# Sequence edits in a nanobody against a toxin-antitoxin repressor

The target is the cytotoxic translational repressor of a toxin-antitoxin stability system from unclassified Candidatus Omnitrophota.

Target sequence: MKRLAASKHFQKQLKKLPRKDQEKALHVLKEFLESLKAGTIAQGFGFKKLNGDKYEIRVDIRKRIVMKTDGGTLVCHVIGDHDEVKRYLRSYRNK

Starting nanobody, numbered sequentially along the chain: EVQLVESGGGLVQPGGSLRLSCTASGMISDYNIMGWYRQAPGNQRELAATIYSLGKKYYADSVKGRFTISRDKNTVYLQMNSLKPEDTAVYYCHLEPLISSSPSDDYWGQGTQVTVSS

This is the structural model for those sequences.
Amino acid sequence: MKRLAASKHFQKQLKKLPRKDQEKALHVLKEFLESLKAGTIAQGFGFKKLNGDKYEIRVDIRKRIVMKTDGGTLVCHVIGDHDEVKRYLRSYRNK
Amino acid sequence: EVQLVESGGGLVQPGGSLRLSCTASGMISDYNIMGWYRQAPGNQRELAATIYSLGKKYYADSVKGRFTISRDKNTVYLQMNSLKPEDTAVYYCHLEPLISSSPSDDYWGQGTQVTVSS
């Protein structure tokens, strides 16, 4: 798994964040992608499997990014805090 | 697709300066990273400097204080001062479209030679 993509919803969420948070998210995603390409995922990303085909990494103490696997690609679907992610996971499981 | 057009390489004496430029054209995502990698003969390609589309900059330790990266939209510049023989390499422009609806590969320029020699 060596590639990233982003849903249109994720891209829209990102544009609405304060610029400092956008920069932080981009930096974390860049470093995570480099780790994926190297075949080793560092513990500092908080990388973990959620339910189903979904995974998360942490951006900071509050925010995380939820990703779904699709043919060897991790697709970013949502960025948010615990409650936003929980709401997304409930909604997405019906799809 | 994206095309990268580089310029500015050449031969310079130690202590001299060069300015590289690279313009990206085509369909380029709003969130991307441009930068410069370099490769000396017999070595792996290594990062020299990057700049995010939002403006954040990163430098390899070996060039900090001597190289300055800057960006005007989809044109990236590398000002190289106090050049040393160790900076001799082919310099490659690089674009990574980090946030896109489809998976995208990195884009690379064809390279421009920088030679620092007496």
């Amino acid at each position: 798994m060596k590639r990233l993509a982003a849903s249109k919803h994720f891209q829209k969420q990102l544009k609405k964040l304060p610029r400092k948070d956008q920069e932080k998210a981009l930096h974390v995603l860049k470093e995570f992608l480099e780790s994926l390409k190297a075949g080793t995922i560092a513990q500092g990303f908080g990388f973990k499997k959620l339910n189903g085909d979904k995974y998360e990494i942490r951006v900071d103490i509050r925010k995380r990014i939820v990703m779904k696997t699709d043919g060897g690609t991790l697709v970013c679907h949502v960025i948010g805090d615990h409650d936003e992610v929980k709401r997304y996971l409930r909604s997405y499981r019906n799809k | 697709e994206v095309q990268l057009v580089e310029s500015g390489g050449g031969l310079v004496q130690p202590g001299g300066s060069l300015r590289l430029s690279c313009t990206a054209s085509g369909m380029i995502s709003d969130y991307n990273i441009m930068g410069w990698y370099r490769q000396a003969p017999g070595n792996q390609r290594e990062l020299a400097a990057t700049i995010y589309s939002l403006g954040k900059k990163y430098y390899a330790d070996s060039v900090k204080g001597r190289f300055t990266i800057s960006r005007d939209k989809n044109t990236v510049y590398l000002q190289m001062n106090s050049l040393k023989p160790e900076d001799t390499a082919v310099y490659y422009c690089h674009l990574e479209p980090l946030i896109s609806s489809s998976p995208s590969d990195d884009y690379w320029g064809q390279g421009t030679q920088v030679t620092v020699s007496s």

All structures and binding effects here are computed predictions, and none has been tested by experiment.

1. L54Y/S102P, in CDR2 and CDR3: probably a far worse binder than the starting design, which is the first baseline. Binder L54 lies against target Q22, E23 and L26, with a backbone hydrogen bond to target R19. Tyrosine keeps only the E23 and L26 contacts, and binder Y31 and Y52 also lose interactions. The ring may be too bulky for this helical surface, though proline, which replaces a marginal contact with target A5, could also distort CDR3.

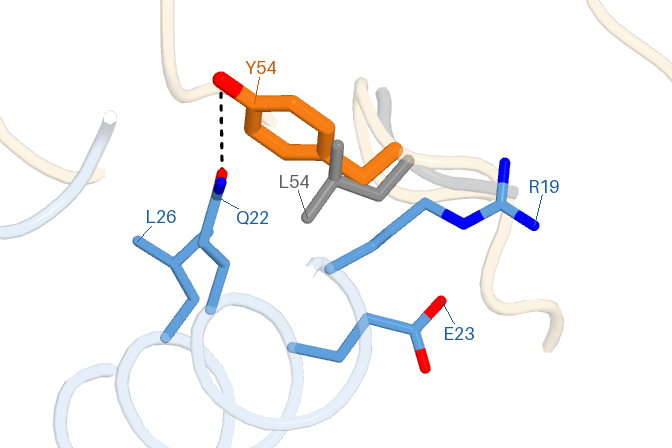
L54Y beside target R19, Q22, E23 and L26, with the old side chain gray, the new one orange and target residues blue, as in all close-ups. These views use one predicted model apiece and draw its polar contacts as dashes; the text goes by what most predictions agree on, which may be fewer bonds.

2. With S100I installed, the binder is predicted to prove far inferior. Binder S100, in CDR3, forms a backbone-to-backbone hydrogen bond with A6 in a target strand. Isoleucine rests against target A5 instead, and binder I99 and S101 both lose hold of target Q11. A large branched side chain seems to prevent the close approach that backbone pairing requires.

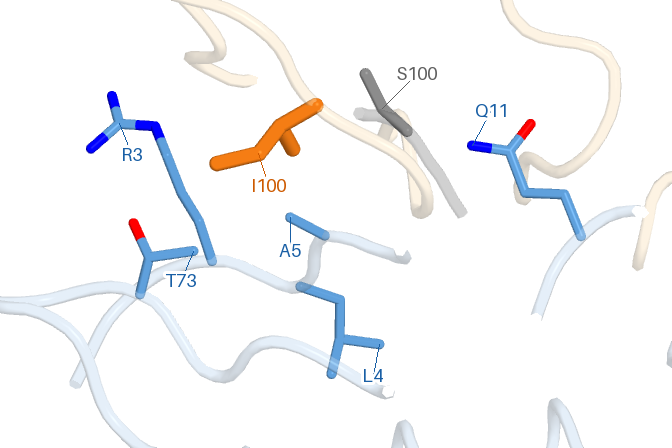
S100I with target R3, L4, A5, Q11 and T73.

3. The D105N form is predicted to grip the target more tightly, and it becomes the baseline. The neutral amide gives up a CDR3 salt bridge and only grazes its former partner, target R3. However, binder S104 now meets target L4 and binder I99 reaches target L29, while CDR2 loses contacts with target H27. Releasing the ion pair may let CDR3 settle into a closer fit.

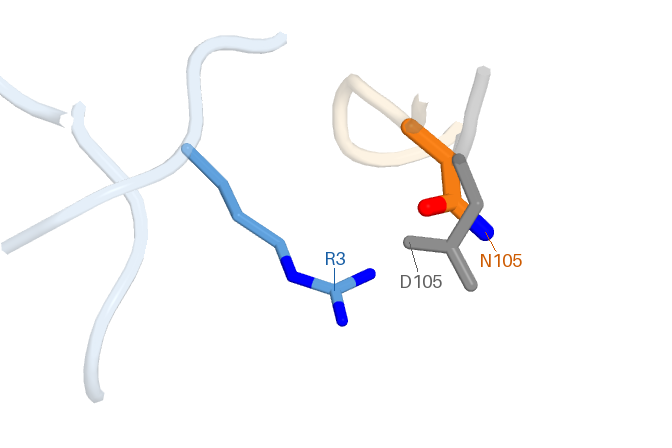
D105N with target R3.

4. E96Y/S101D, both in CDR3: probably a worse binder. Binder E96 forms salt bridges with target K30 and K37. Tyrosine keeps the contact with target L33 and ends a like-charge encounter with target E34, but forfeits those bridges. Binder D101 retains serine's hydrogen bond to target Q11 and also touches target K8. The lost charge pairing is the likelier cause, although neither edit is tested alone.

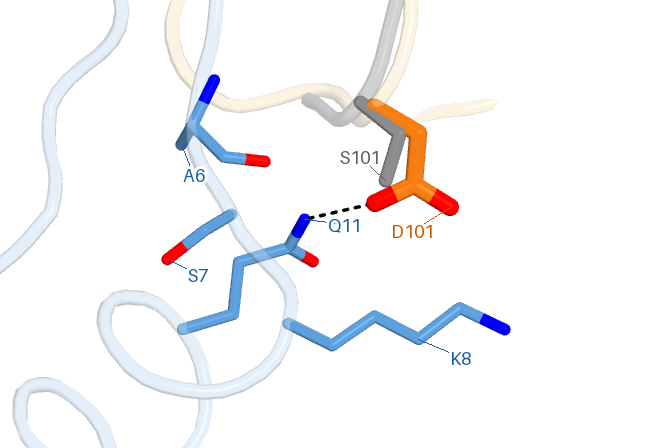
S101D with target A6, S7, K8 and Q11.

5. With S104D installed, the binder is expected to be markedly inferior. Binder S104, in CDR3, hydrogen-bonds to the backbone of target L4 and nestles against target L4 and L33. Aspartate has only a backbone hydrogen bond involving target R3, and binder I99 slips from target F10 and L29. Serine's small hydroxyl probably suits this strand edge, whereas a carboxylate cannot donate a hydrogen bond and is costly to bury beside leucines.

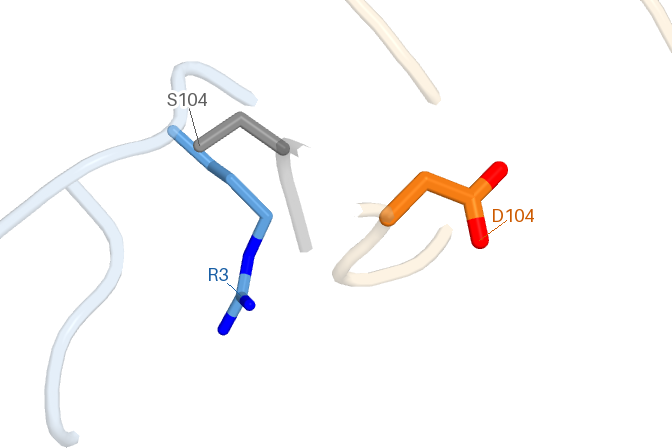
S104D near target R3, with the old binder laid onto the new pose.

6. The I33V/S101V form is modelled to hold the target about as tightly as the baseline, which is retained. In CDR1, valine at 33 touches target K30 as isoleucine does. Binder V101 exchanges the hydrogen bond to target Q11 for contact with target K8 and backbone pairing with target A6. CDR2 recovers its contacts with target H27 while binder I99 leaves target L29, so gains and losses may cancel.

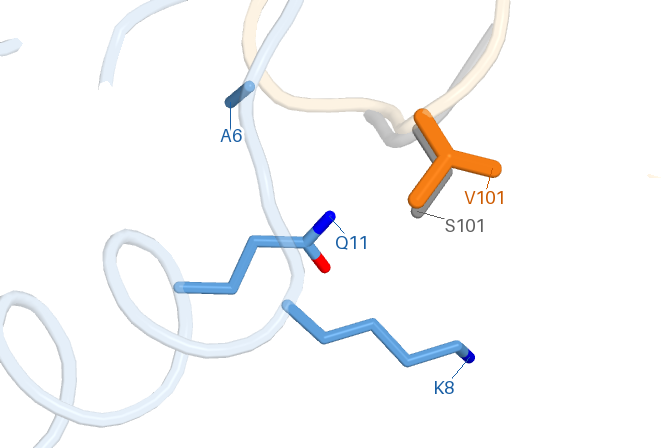
S101V with target A6, K8 and Q11.

7. K57T: probably a neutral change, and it is not kept. Neither lysine nor threonine at this CDR2 position makes steady contact with the target. Binder Y52 and Y58 regain their interactions with target H27 to no evident benefit, which suggests that these count for little.

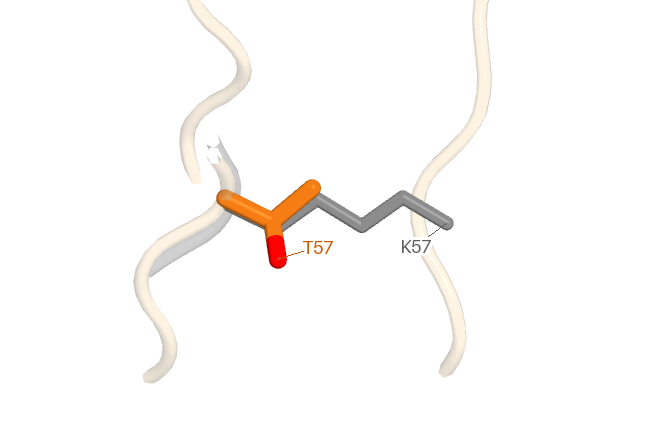
K57T, with no target residue close enough to be drawn.

8. With L98F installed, the binder is predicted to prove inferior. Binder L98, in CDR3, sits against L26 and K30 on a target helix. Phenylalanine extends that reach to target L4, L29 and L33, but neighbouring binder I99 loses target F10, L14 and L29. The ring appears to gain its own contacts by displacing its neighbour from a hydrophobic patch.

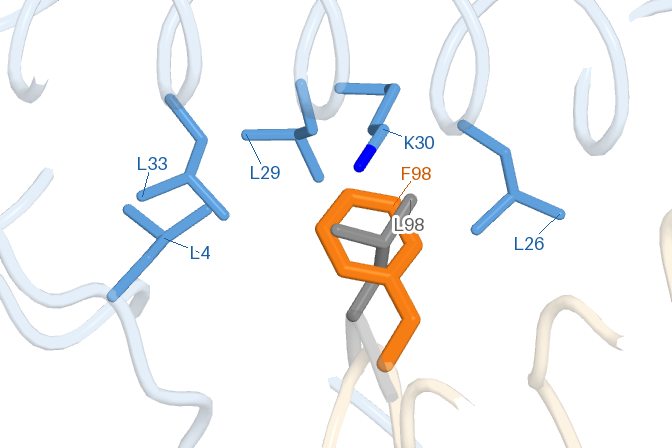
L98F with target L4, L26, L29, K30 and L33.

9. The I33V/I99V form is expected to bind more tightly and becomes the baseline. Binder V99 keeps target F10 and L14 but relinquishes target L26 and L29, while binder V33 only brushes target K30. Binder Y58 regains its hydrogen bond to target H27. The contacts alone do not explain the gain, though smaller side chains may ease crowding. I33V also appears in neutral mutant 6, which hints at a role for I99V without isolating it.

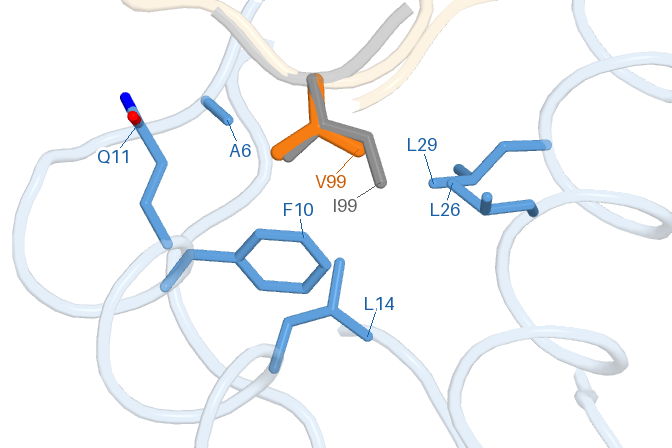
I99V with target A6, F10, Q11, L14, L26 and L29.

10. L98A/D106T, both in CDR3: probably a much worse binder. Alanine at 98 still touches target L26 but no longer reaches target K30. Threonine at 106 reduces a salt bridge with target K37 to a hydrogen bond. Both nonpolar packing and charge pairing are thus diminished along the same stretch of helix, and either could account for the decline.

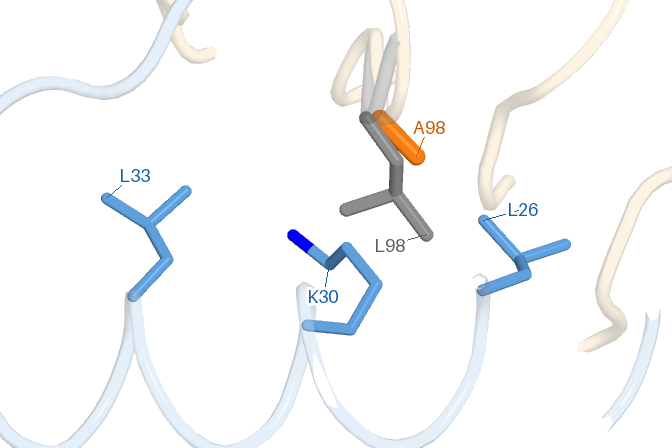
L98A with target L26, K30 and L33.

11. With S101T installed, the binder is predicted to be equivalent, and the baseline stands. Threonine loses serine's hydrogen bond to target Q11 and leans against target K8, while binder V99 picks up contact with Q11. As in mutant 6, that hydrogen bond seems replaceable by modest packing.

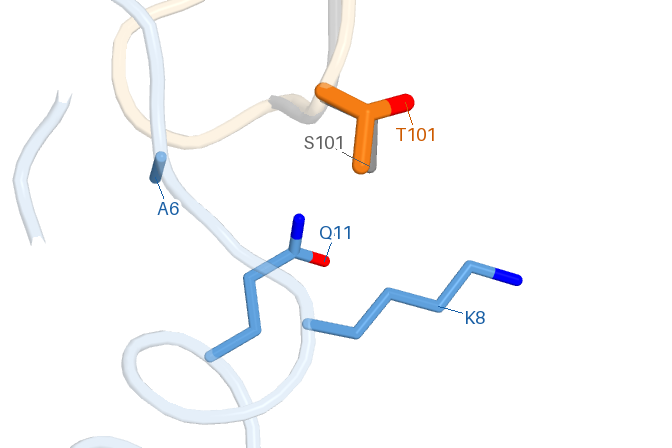
S101T with target A6, K8 and Q11.

12. The Y58F/N105T form is modelled to grip about as tightly as the baseline and is not adopted. Binder F58 keeps its ring against target H27 but lacks the hydroxyl needed for the hydrogen bond. Binder T105 loses asparagine's faint contact with target R3, and the backbone hydrogen bond between binder S104 and R3 disappears too. These polar contacts look dispensable, unless the edits offset each other.

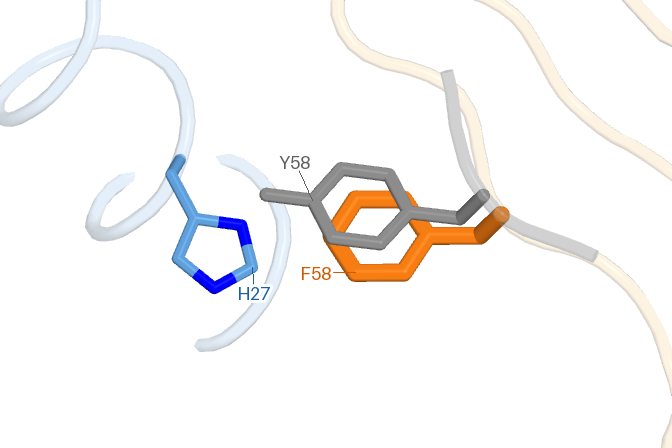
Y58F with target H27.

13. Y52W/S100F: probably a far worse binder. In the baseline, CDR2 residue Y52 lies across target L26, H27 and K30, and binder S100 pairs with the backbone of target A6. The mutant yields no reliable bound arrangement, so its contacts cannot be read. Both edits add bulk at occupied sites. Mutant 2 casts suspicion on the large residue at 100, but tryptophan may contribute.

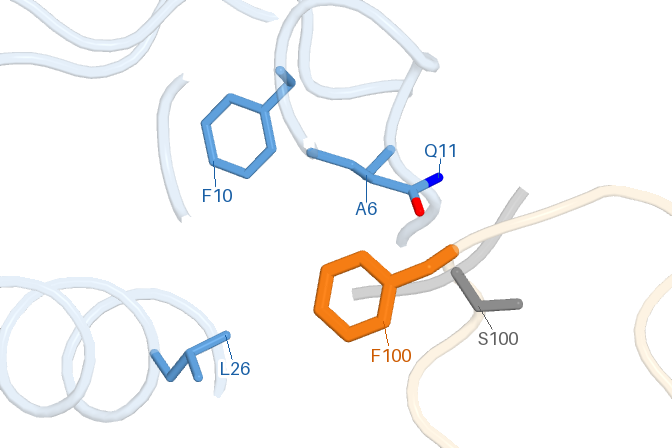
S100F with target A6, F10, Q11 and L26.

14. With S101T/S104D installed, the binder is expected to prove inferior. Binder T101 touches target K8 and pairs with the backbone of target A6. Binder D104 has no lasting contact, surrendering serine's hydrogen bonds to target R3 and L4 and its fit against target L33. Since S101T alone is neutral on this baseline, aspartate is the likely cause, in agreement with mutant 5.

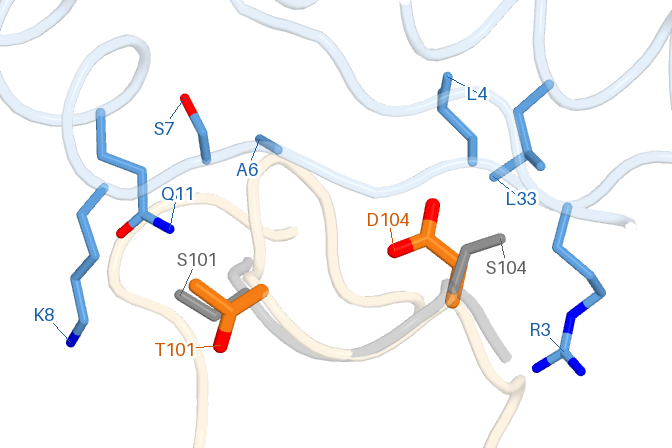
S101T/S104D with target R3, L4, A6, S7, K8, Q11 and L33.

15. The Y58F/L98V form is predicted to hold the target more tightly and becomes the baseline. Binder F58 again rests against target H27 without a hydrogen bond. Binder V98 preserves contact with target L26 and K30 and adds target L29. A compact branched side chain may fill this site without the crowding suggested for phenylalanine. Mutant 12, neutral with Y58F, points toward L98V, though its accompanying N105T edit leaves the attribution uncertain.

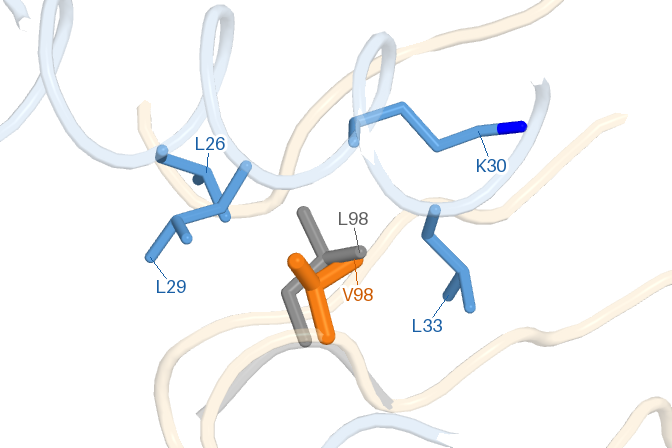
L98V with target L26, L29, K30 and L33.

16. P97D/V98L, both in CDR3: probably a far worse binder, so neither edit is kept. Restoring leucine at 98 loses target L29. Position 97 has no steady contact before or after, yet binder V99 shifts from target F10 and L14 to A6, and binder F58 leaves target H27. New backbone hydrogen bonds to target R3 do not compensate. Proline may hold the loop in shape, but its removal cannot be separated from the reversion.

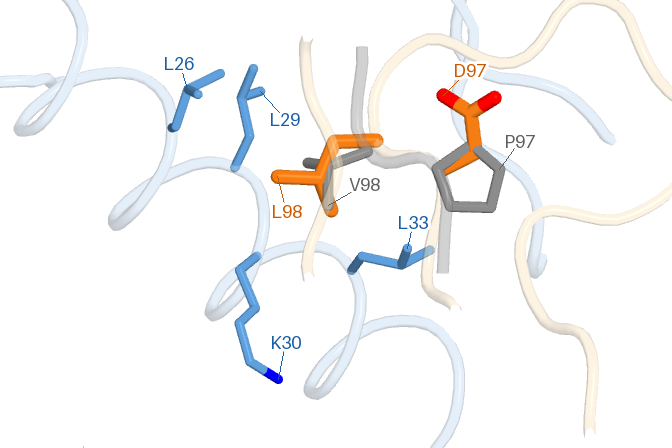
P97D/V98L with target L26, L29, K30 and L33.

The best design is mutant 15, which carries I33V/Y58F/L98V/I99V/D105N. Its interface is modelled with confidence, and it is predicted to bind far better than the starting nanobody.

Final sequence: EVQLVESGGGLVQPGGSLRLSCTASGMISDYNVMGWYRQAPGNQRELAATIYSLGKKFYADSVKGRFTISRDKNTVYLQMNSLKPEDTAVYYCHLEPVVSSSPSNDYWGQGTQVTVSS

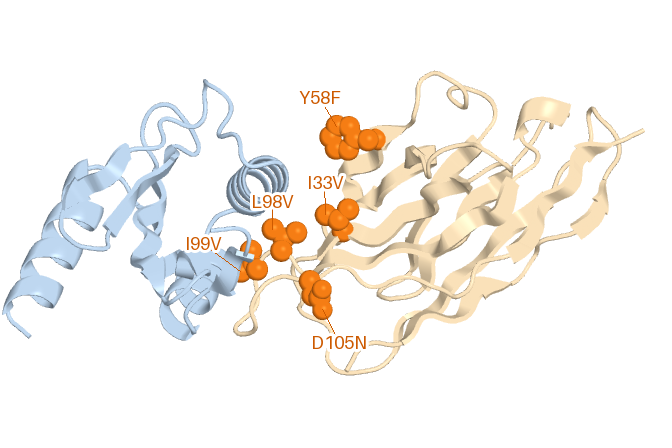
The final complex, with the target pale blue, the binder pale orange and side chains that differ from the start as orange spheres.

The predictions favor a binder whose CDR3 fits compactly against both the target's helices and its N-terminal strand. Valines at binder 98 and 99 cover target L26, L29 and K30, and target F10 and L14, respectively. Serines at binder 100 and 104 allow backbone pairing with target A6 and L4. Acidic side chains at binder 96 and 106 meet the lysines of the target helix, E96 pairing with K30 and K37, and D106 with K37. Binder Y31, Y52 and L54 complete the cover of target L26 and its surroundings.

The predictions also favor a neutral residue at binder 105, even at the cost of a salt bridge with target R3. They tolerate threonine at binder 57 and 101, and phenylalanine at 58. They argue against bulk at binder 100, aspartate at 104 and phenylalanine at 98. On the weaker evidence of paired edits, they also discourage enlarging binder 52 or 54, replacing P97, shrinking 98 to alanine, and removing the charge at 96 or 106.